Researcher: One feature dominates this site: a phenylalanine on a helix of the target, with acidic residues close by. The target is the bacterial protein YwqN, a putative NAD(P)H-dependent, FMN-containing oxidoreductase. The binder is a 66-residue minibinder made of three helices.

Target sequence: MAKNVLVILGSPRRKGNSATLAAQIAKGAKSTKAKVETIFLQGKSIAPCRACDICRKAKSKGCAIRDDMQELYPKVIHADALVIASPVYWFNMSAQAKIFMDRLHGLPAYKEDALMGKRIAIAMSFGGEDPFDSGCVNALRSFQDAFAYKESILVGMVYGSTEAAGEIAVNEKLMREAFELGKKLVSG

Starting binder: QELSREELREELEALTKVIVDAFVRGEITDEELREMNQAKKRADTLADKVAVFREFVDEVILPRRQ

Folding the sequences together gives this model.
Amino acid sequence: MAKNVLVILGSPRRKGNSATLAAQIAKGAKSTKAKVETIFLQGKSIAPCRACDICRKAKSKGCAIRDDMQELYPKVIHADALVIASPVYWFNMSAQAKIFMDRLHGLPAYKEDALMGKRIAIAMSFGGEDPFDSGCVNALRSFQDAFAYKESILVGMVYGSTEAAGEIAVNEKLMREAFELGKKLVSG
Amino acid sequence: QELSREELREELEALTKVIVDAFVRGEITDEELREMNQAKKRADTLADKVAVFREFVDEVILPRRQ
């Protein structure tokens, strides 16, 4: 059966370096006949969670915020795999990616344990020469802790510096790794 | 044994992935990671930077993974 992959682009730039990594993961997934849908968060109207907990009340009909996140809840639930791509901004994921993550608080109102067993891949780009000083490791740890808490499966992570190359696509080894991660993401 | 510059870069990249994975999975502390990275930054040559990461993997990470 064909797997469904949902790609979440947290970059404010649709064709930025983290989006390029995500596209390569998507190509890997498609090479095994997966269906891929890509969401550009900056192009959506998604407000931060208001901590109202209306989504957690008995017989809740979901998140009370009536914005573009409403169309994403069923897509997240339906997807067999989730790819989240983000640049490292200020030692963590982008604001756009973080807002999306926070709004996942509403998922139980639509399906209990919606993230349990879901396969996750993370793609990150950063400035500077290594993932330690850039804060990339902090962002990766944040994704790992969140998805482990929800009992998702972190299948893999791809990340790279754009400082020396200017464009991440010139890193052929990283592009191959992203492609292979895409294949691994849907073959398990 | 002496590795070429390219071999050293490849080893550094491989060691970096092991260290990142260990940190992300909570196998090492923030303080351990910071101390390792500071030692790497103080190292003068690529070979010495690789040696710092190799030692950390061999002495800190691998023993915890058994």

That phenylalanine is F132. What meets it at the start?

Modeller: Binder residues from all three helices: T16, I19 and V20 on helix 1, L33, M36 and N37 on helix 2, and F53 on helix 3. Around it, binder K40 and K41 pair with the target's D130 and D133, binder E13 and K17 pair with the target's K173 and E177, and binder V24 sits among the target's L140, R141, Q144 and M157. Bear in mind that structures and outcomes alike are computed by a model, not measured.

Researcher: Start with V20K, in the middle of helix 1. Any binding benefit from that swap?

Modeller: None. It's a large predicted liability, so the starting design stays the current lead. V20 nestles against the target's P131, F132, V137 and Y159. K20 still reaches V137 and Y159, and adds L140, but loses P131 and F132. A charged side chain probably suits this greasy patch poorly, even though binder K40 and K49 gain salt bridges nearby.

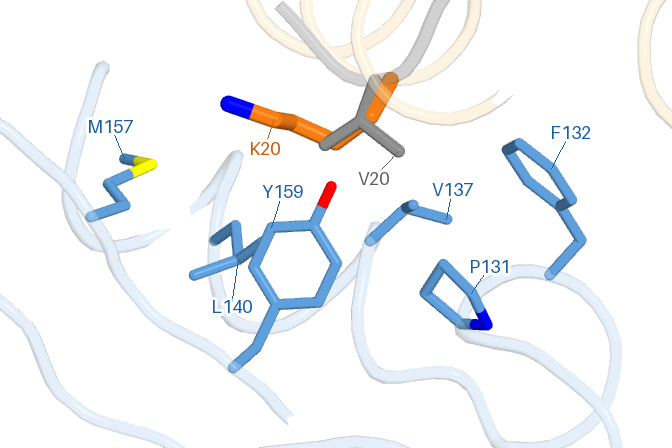
V20K, with the old side chain gray, the new one orange and target residues P131, F132, V137, L140, M157 and Y159 blue. Throughout, dashed lines are the polar contacts of just the one model drawn; the text follows the consensus of the predictions, so the two can differ.

Researcher: Next, T16S+L33A, one swap on helix 1 and one on helix 2. Is the pair likely to strengthen binding?

Modeller: No, it probably weakens it. T16 rests on the target's P131 and F132, whereas S16 only grazes P131 and Y159. L33 covers F132, and A33 still touches it with a smaller side chain. Less greasy surface against F132 may be the reason, but the two swaps can't be separated. The current lead is unchanged.

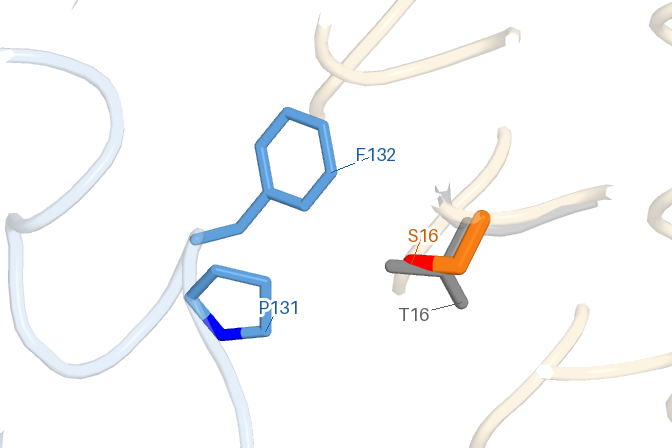
T16S, shown with target residues P131 and F132.

Researcher: I was wondering about F53L, on helix 3. Does it make this a weaker binder?

Modeller: Not weaker, just equivalent, by prediction. F53 lies against the target's F132, and L53 makes no lasting contact with the target at all. Since losing that contact costs nothing visible, it is probably a spare one, with F132 well covered from helices 1 and 2. The swap isn't carried forward.

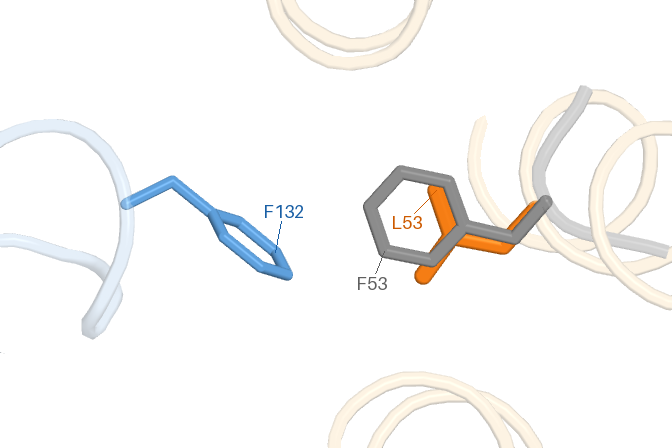
F53L, shown with target residue F132.

Researcher: Then I19F+L33Y, which puts aromatics on helices 1 and 2. Is binding diminished in that design?

Modeller: Yes, greatly diminished, according to the model. I19 and L33 both touch the target's F132, and so do F19 and Y33, with Y33 also reaching V137. But neighbors suffer: T16 and V20 lose P131, and M36 loses F132. The larger rings may crowd the others out, though the pair doesn't show which one is to blame. The current lead stands.

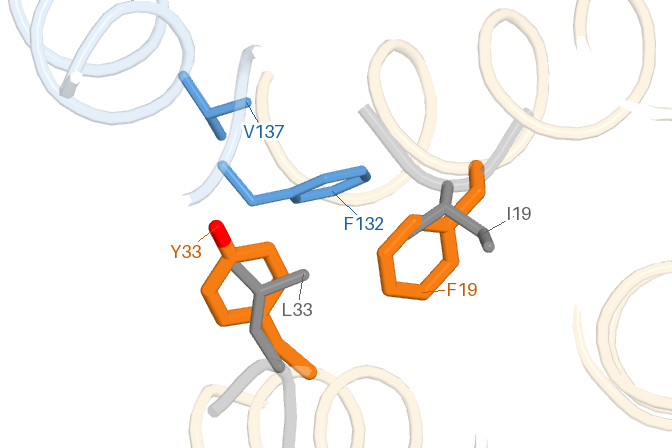
I19F and L33Y, shown with target residues F132 and V137.

Researcher: If V20A+K40N were made, would the design lose its grip on the target?

Modeller: Yes, its grip is expected to loosen. A20 only brushes F132, V137 and Y159, where V20 packed firmly and also covered P131. K40 has a salt bridge with the target's D130, and N40, which is uncharged, has no steady contact. Lost greasy contact and lost charge pairing could each contribute. Neither swap is kept.

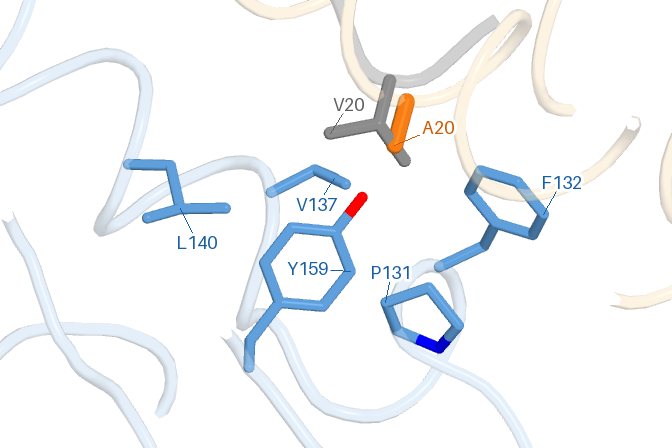
V20A, shown with target residues P131, F132, V137, L140 and Y159.

Researcher: What about E13D+T16A, both on helix 1? Any benefit?

Modeller: No benefit, no harm, as predicted. E13 pairs with the target's K173 but also sits near E177, a like charge. The shorter D13 gives up K173 and just touches E129. A16 keeps T16's contacts with P131 and F132. Elsewhere, binder R9 gains a hydrogen bond to the backbone of E129, and K40 gains a salt bridge with D133, which may offset the loss. The current lead stays as it was.

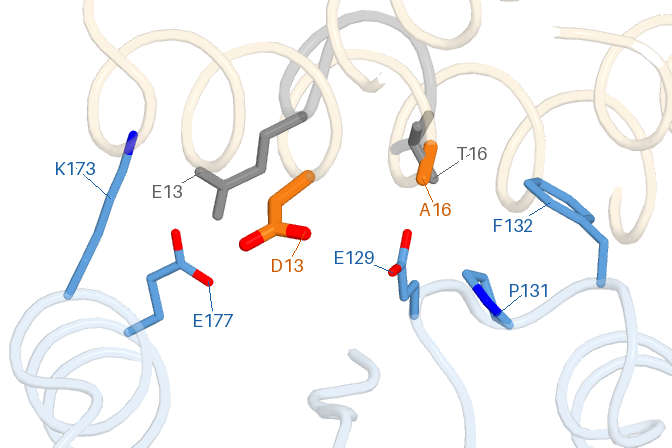
E13D and T16A, shown with target residues E129, P131, F132, K173 and E177.

Researcher: Now V24Y, further along helix 1. Is it likely to strengthen binding?

Modeller: No, it probably weakens it a great deal. Y24 keeps all of V24's neighbors on the target, L140, R141, Q144 and M157, and even adds hydrogen bonds, one of them to the backbone of V137. So its own contacts don't explain the result. Nearby, though, V20 loses P131 and V137, and E13 loses its salt bridge with K173. Perhaps the space is too tight for the larger side chain. V24 remains.

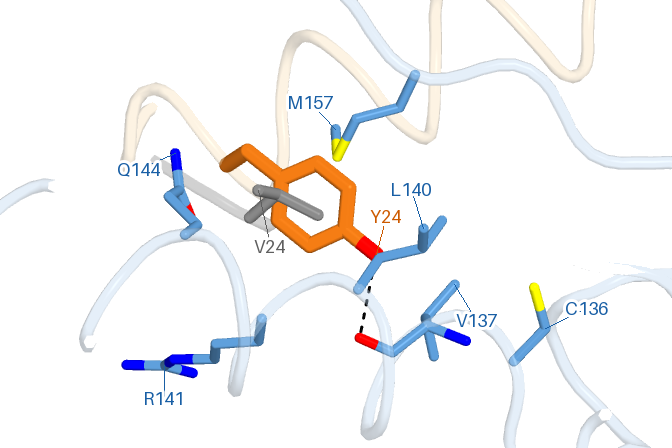
V24Y, shown with target residues C136, V137, L140, R141, Q144 and M157.

Researcher: And K41R, on helix 2? Could you tell me whether it makes a weaker binder?

Modeller: Not weaker; stronger, in fact, by prediction. K41 and R41 both form a salt bridge with the target's D133, so the positive charge is preserved. Binder K40 also gains a salt bridge with D133, and K49 one with E129. Those extra charge pairs may account for the gain. This design becomes the current lead, and R41 is carried forward.

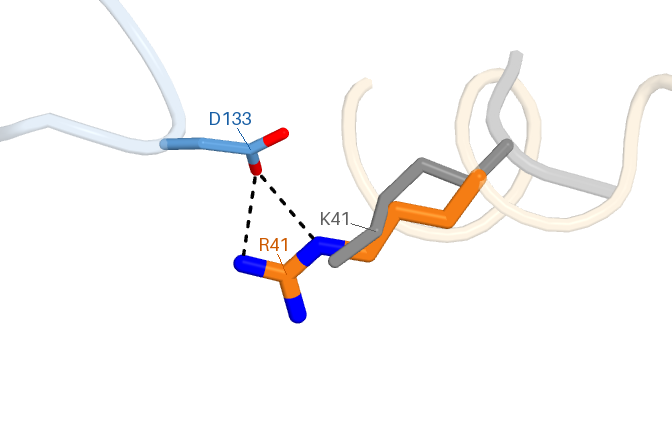
K41R, shown with target residue D133.

Researcher: With R41 in place, take V24R. Is binding diminished?

Modeller: Yes, severely, in the model. R24 hydrogen-bonds to the target's Q144 and still touches M157, but it loses V24's contact with L140 and R141. E13 also loses its salt bridge with K173. A large, positive side chain is probably a poor fit beside L140 and the like-charged R141. The current lead holds.

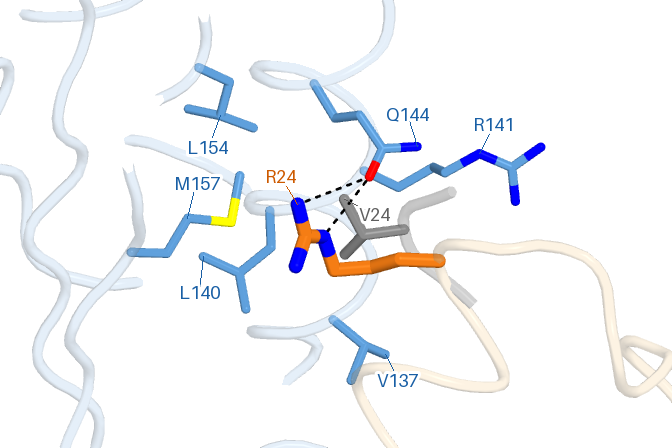
V24R, shown with target residues V137, L140, R141, Q144, L154 and M157.

Researcher: If V24K+M36E were made, would that design lose its grip?

Modeller: Yes, its grip is predicted to loosen badly. V24 sits among L140, R141, Q144 and M157, and M36 covers F132. For K24 and E36 the model offers no placement it trusts, so there are no new contacts to read. Both swaps put charge where a greasy side chain was, a plausible cause, but the blame can't be divided. Neither is kept.

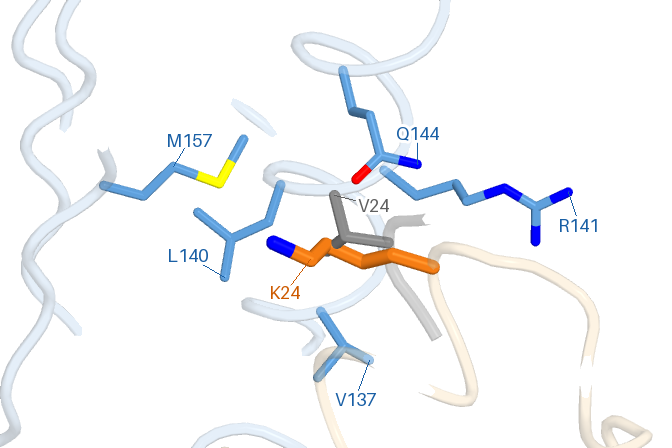
V24K, shown with target residues V137, L140, R141, Q144 and M157.

Researcher: M36F+R41E, then, both on helix 2. Any benefit?

Modeller: None. It's a large liability, the model predicts. F36 still covers F132, as M36 does. R41 pairs with the target's D133, but E41 sets a negative charge beside that negative residue, and N37 loses its hydrogen bond to D133. Repulsion is the likelier reason, though M36F is untested alone. R41 stays in the current lead.

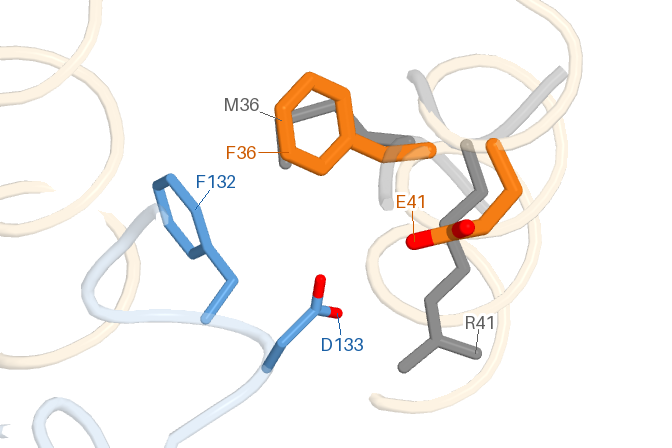
M36F and R41E, shown with target residues F132 and D133.

Researcher: Try E13D+T16A again, now that R41 is there. Is it likely to help?

Modeller: No, it probably weakens binding this time. As before, D13 gives up K173 for a faint touch on E129, while A16 keeps P131 and F132. What doesn't reappear is the hydrogen bond from R9 to the backbone of E129, so the lost salt bridge may go uncompensated. The current lead is unchanged.

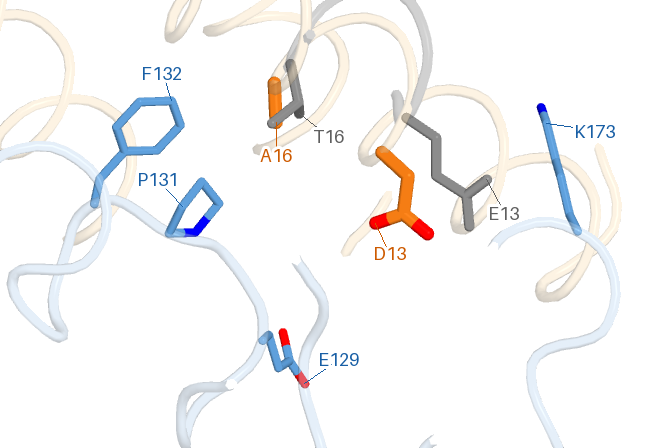
E13D and T16A on the R41 background, shown with target residues E129, P131, F132 and K173.

Researcher: Does N37I+F53Y, on helices 2 and 3, make a weaker binder?

Modeller: Yes, a weaker one, by prediction. N37 hydrogen-bonds to the target's D133; I37 can't, and lies on F132 instead. F53 and Y53 both touch F132. K49 also loses its salt bridge with E129. Losing polar partners for the acidic residues may be what hurts, but the swaps came together. Neither goes forward.

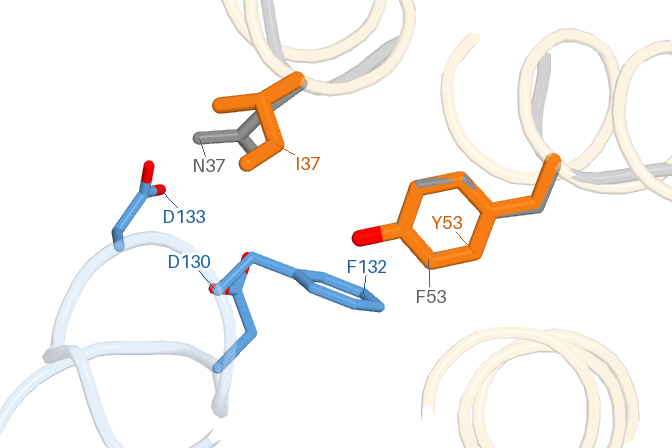
N37I and F53Y, shown with target residues D130, F132 and D133.

Researcher: D21S+R25F, towards the end of helix 1. Is binding diminished there?

Modeller: No; it is enhanced, the model predicts. Neither D21 nor R25 has a steady contact with the target. S21 merely grazes M157, while F25 settles against Q144 and L154, and L33 gains V137. The new greasy contact from F25 is a likely reason, though D21S isn't tested apart from it. Both swaps join R41 in the current lead.

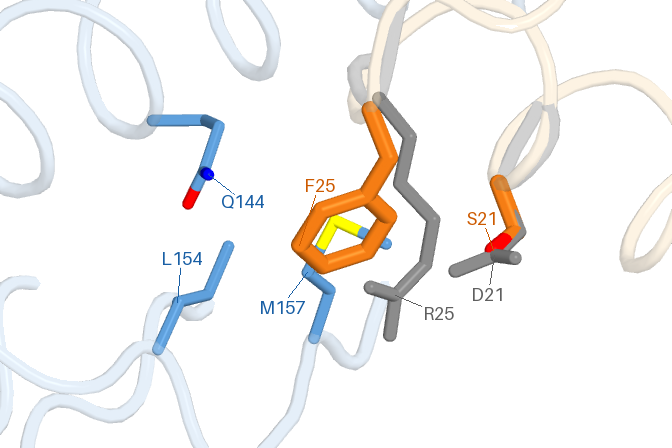
D21S and R25F, shown with target residues Q144, L154 and M157.

Researcher: If L12F were added on helix 1, would the design lose its grip?

Modeller: No, its predicted grip stays the same. L12 has no steady contact, and F12 touches the target's D130. Meanwhile E13 packs less closely on K173. An aromatic ring probably gains little from a charged neighbor like D130. L12 stays.

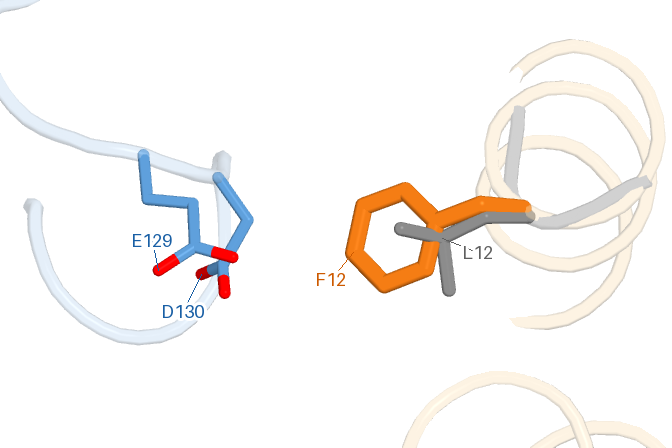
L12F, shown with target residues E129 and D130.

Researcher: And A14E, also on helix 1? Any benefit?

Modeller: No benefit, no harm, in the prediction. A14 touches nothing steadily. E14 forms a salt bridge with the target's K173 but sits near E177, a like charge, and the two effects may cancel. A14 stays.

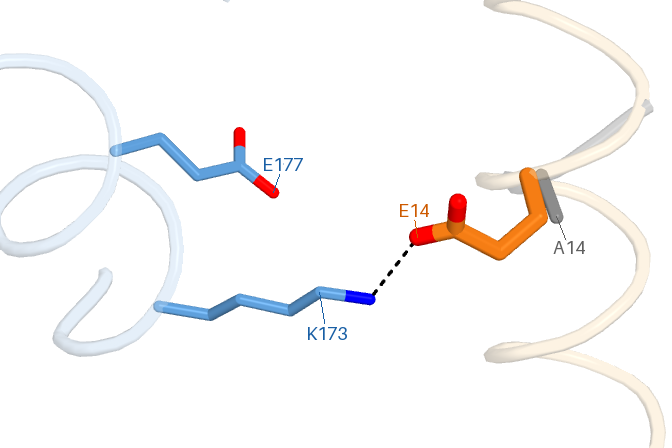
A14E, shown with target residues K173 and E177.

Researcher: So which design comes out best overall?

Modeller: The start plus K41R+D21S+R25F, predicted to bind better than the start. Whether it really binds is unknown.

Final binder: QELSREELREELEALTKVIVSAFVFGEITDEELREMNQAKRRADTLADKVAVFREFVDEVILPRRQ

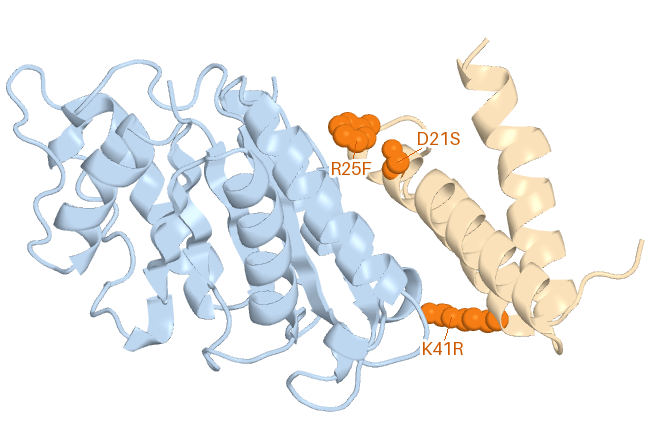
The whole final complex, with the target pale blue, the binder pale orange and the side chains that differ from the start as orange spheres.

Researcher: What does this target want from a binder, then?

Modeller: The predictions favor a greasy core on helix 1. Position 20 wants a medium-sized greasy side chain against P131, F132, V137 and Y159: lysine fares far worse, and alanine does worse alongside K40N. Position 24 wants to stay valine, since tyrosine and arginine each do great damage, as does lysine paired with M36E. Position 25 seems to welcome phenylalanine near Q144 and L154, with the doubt that D21S came along.

Around F132, keep greasy side chains at 19, 33 and 36, though no swap there was tested alone. F53 looks replaceable by leucine.

Facing D130 and D133, helix 2 wants positive charge at 40 and 41, with arginine favored at 41, and probably a polar residue at 37. Avoid negative charge at 41. At 13, glutamate looks safer than aspartate for holding K173, but a second glutamate at 14 adds nothing.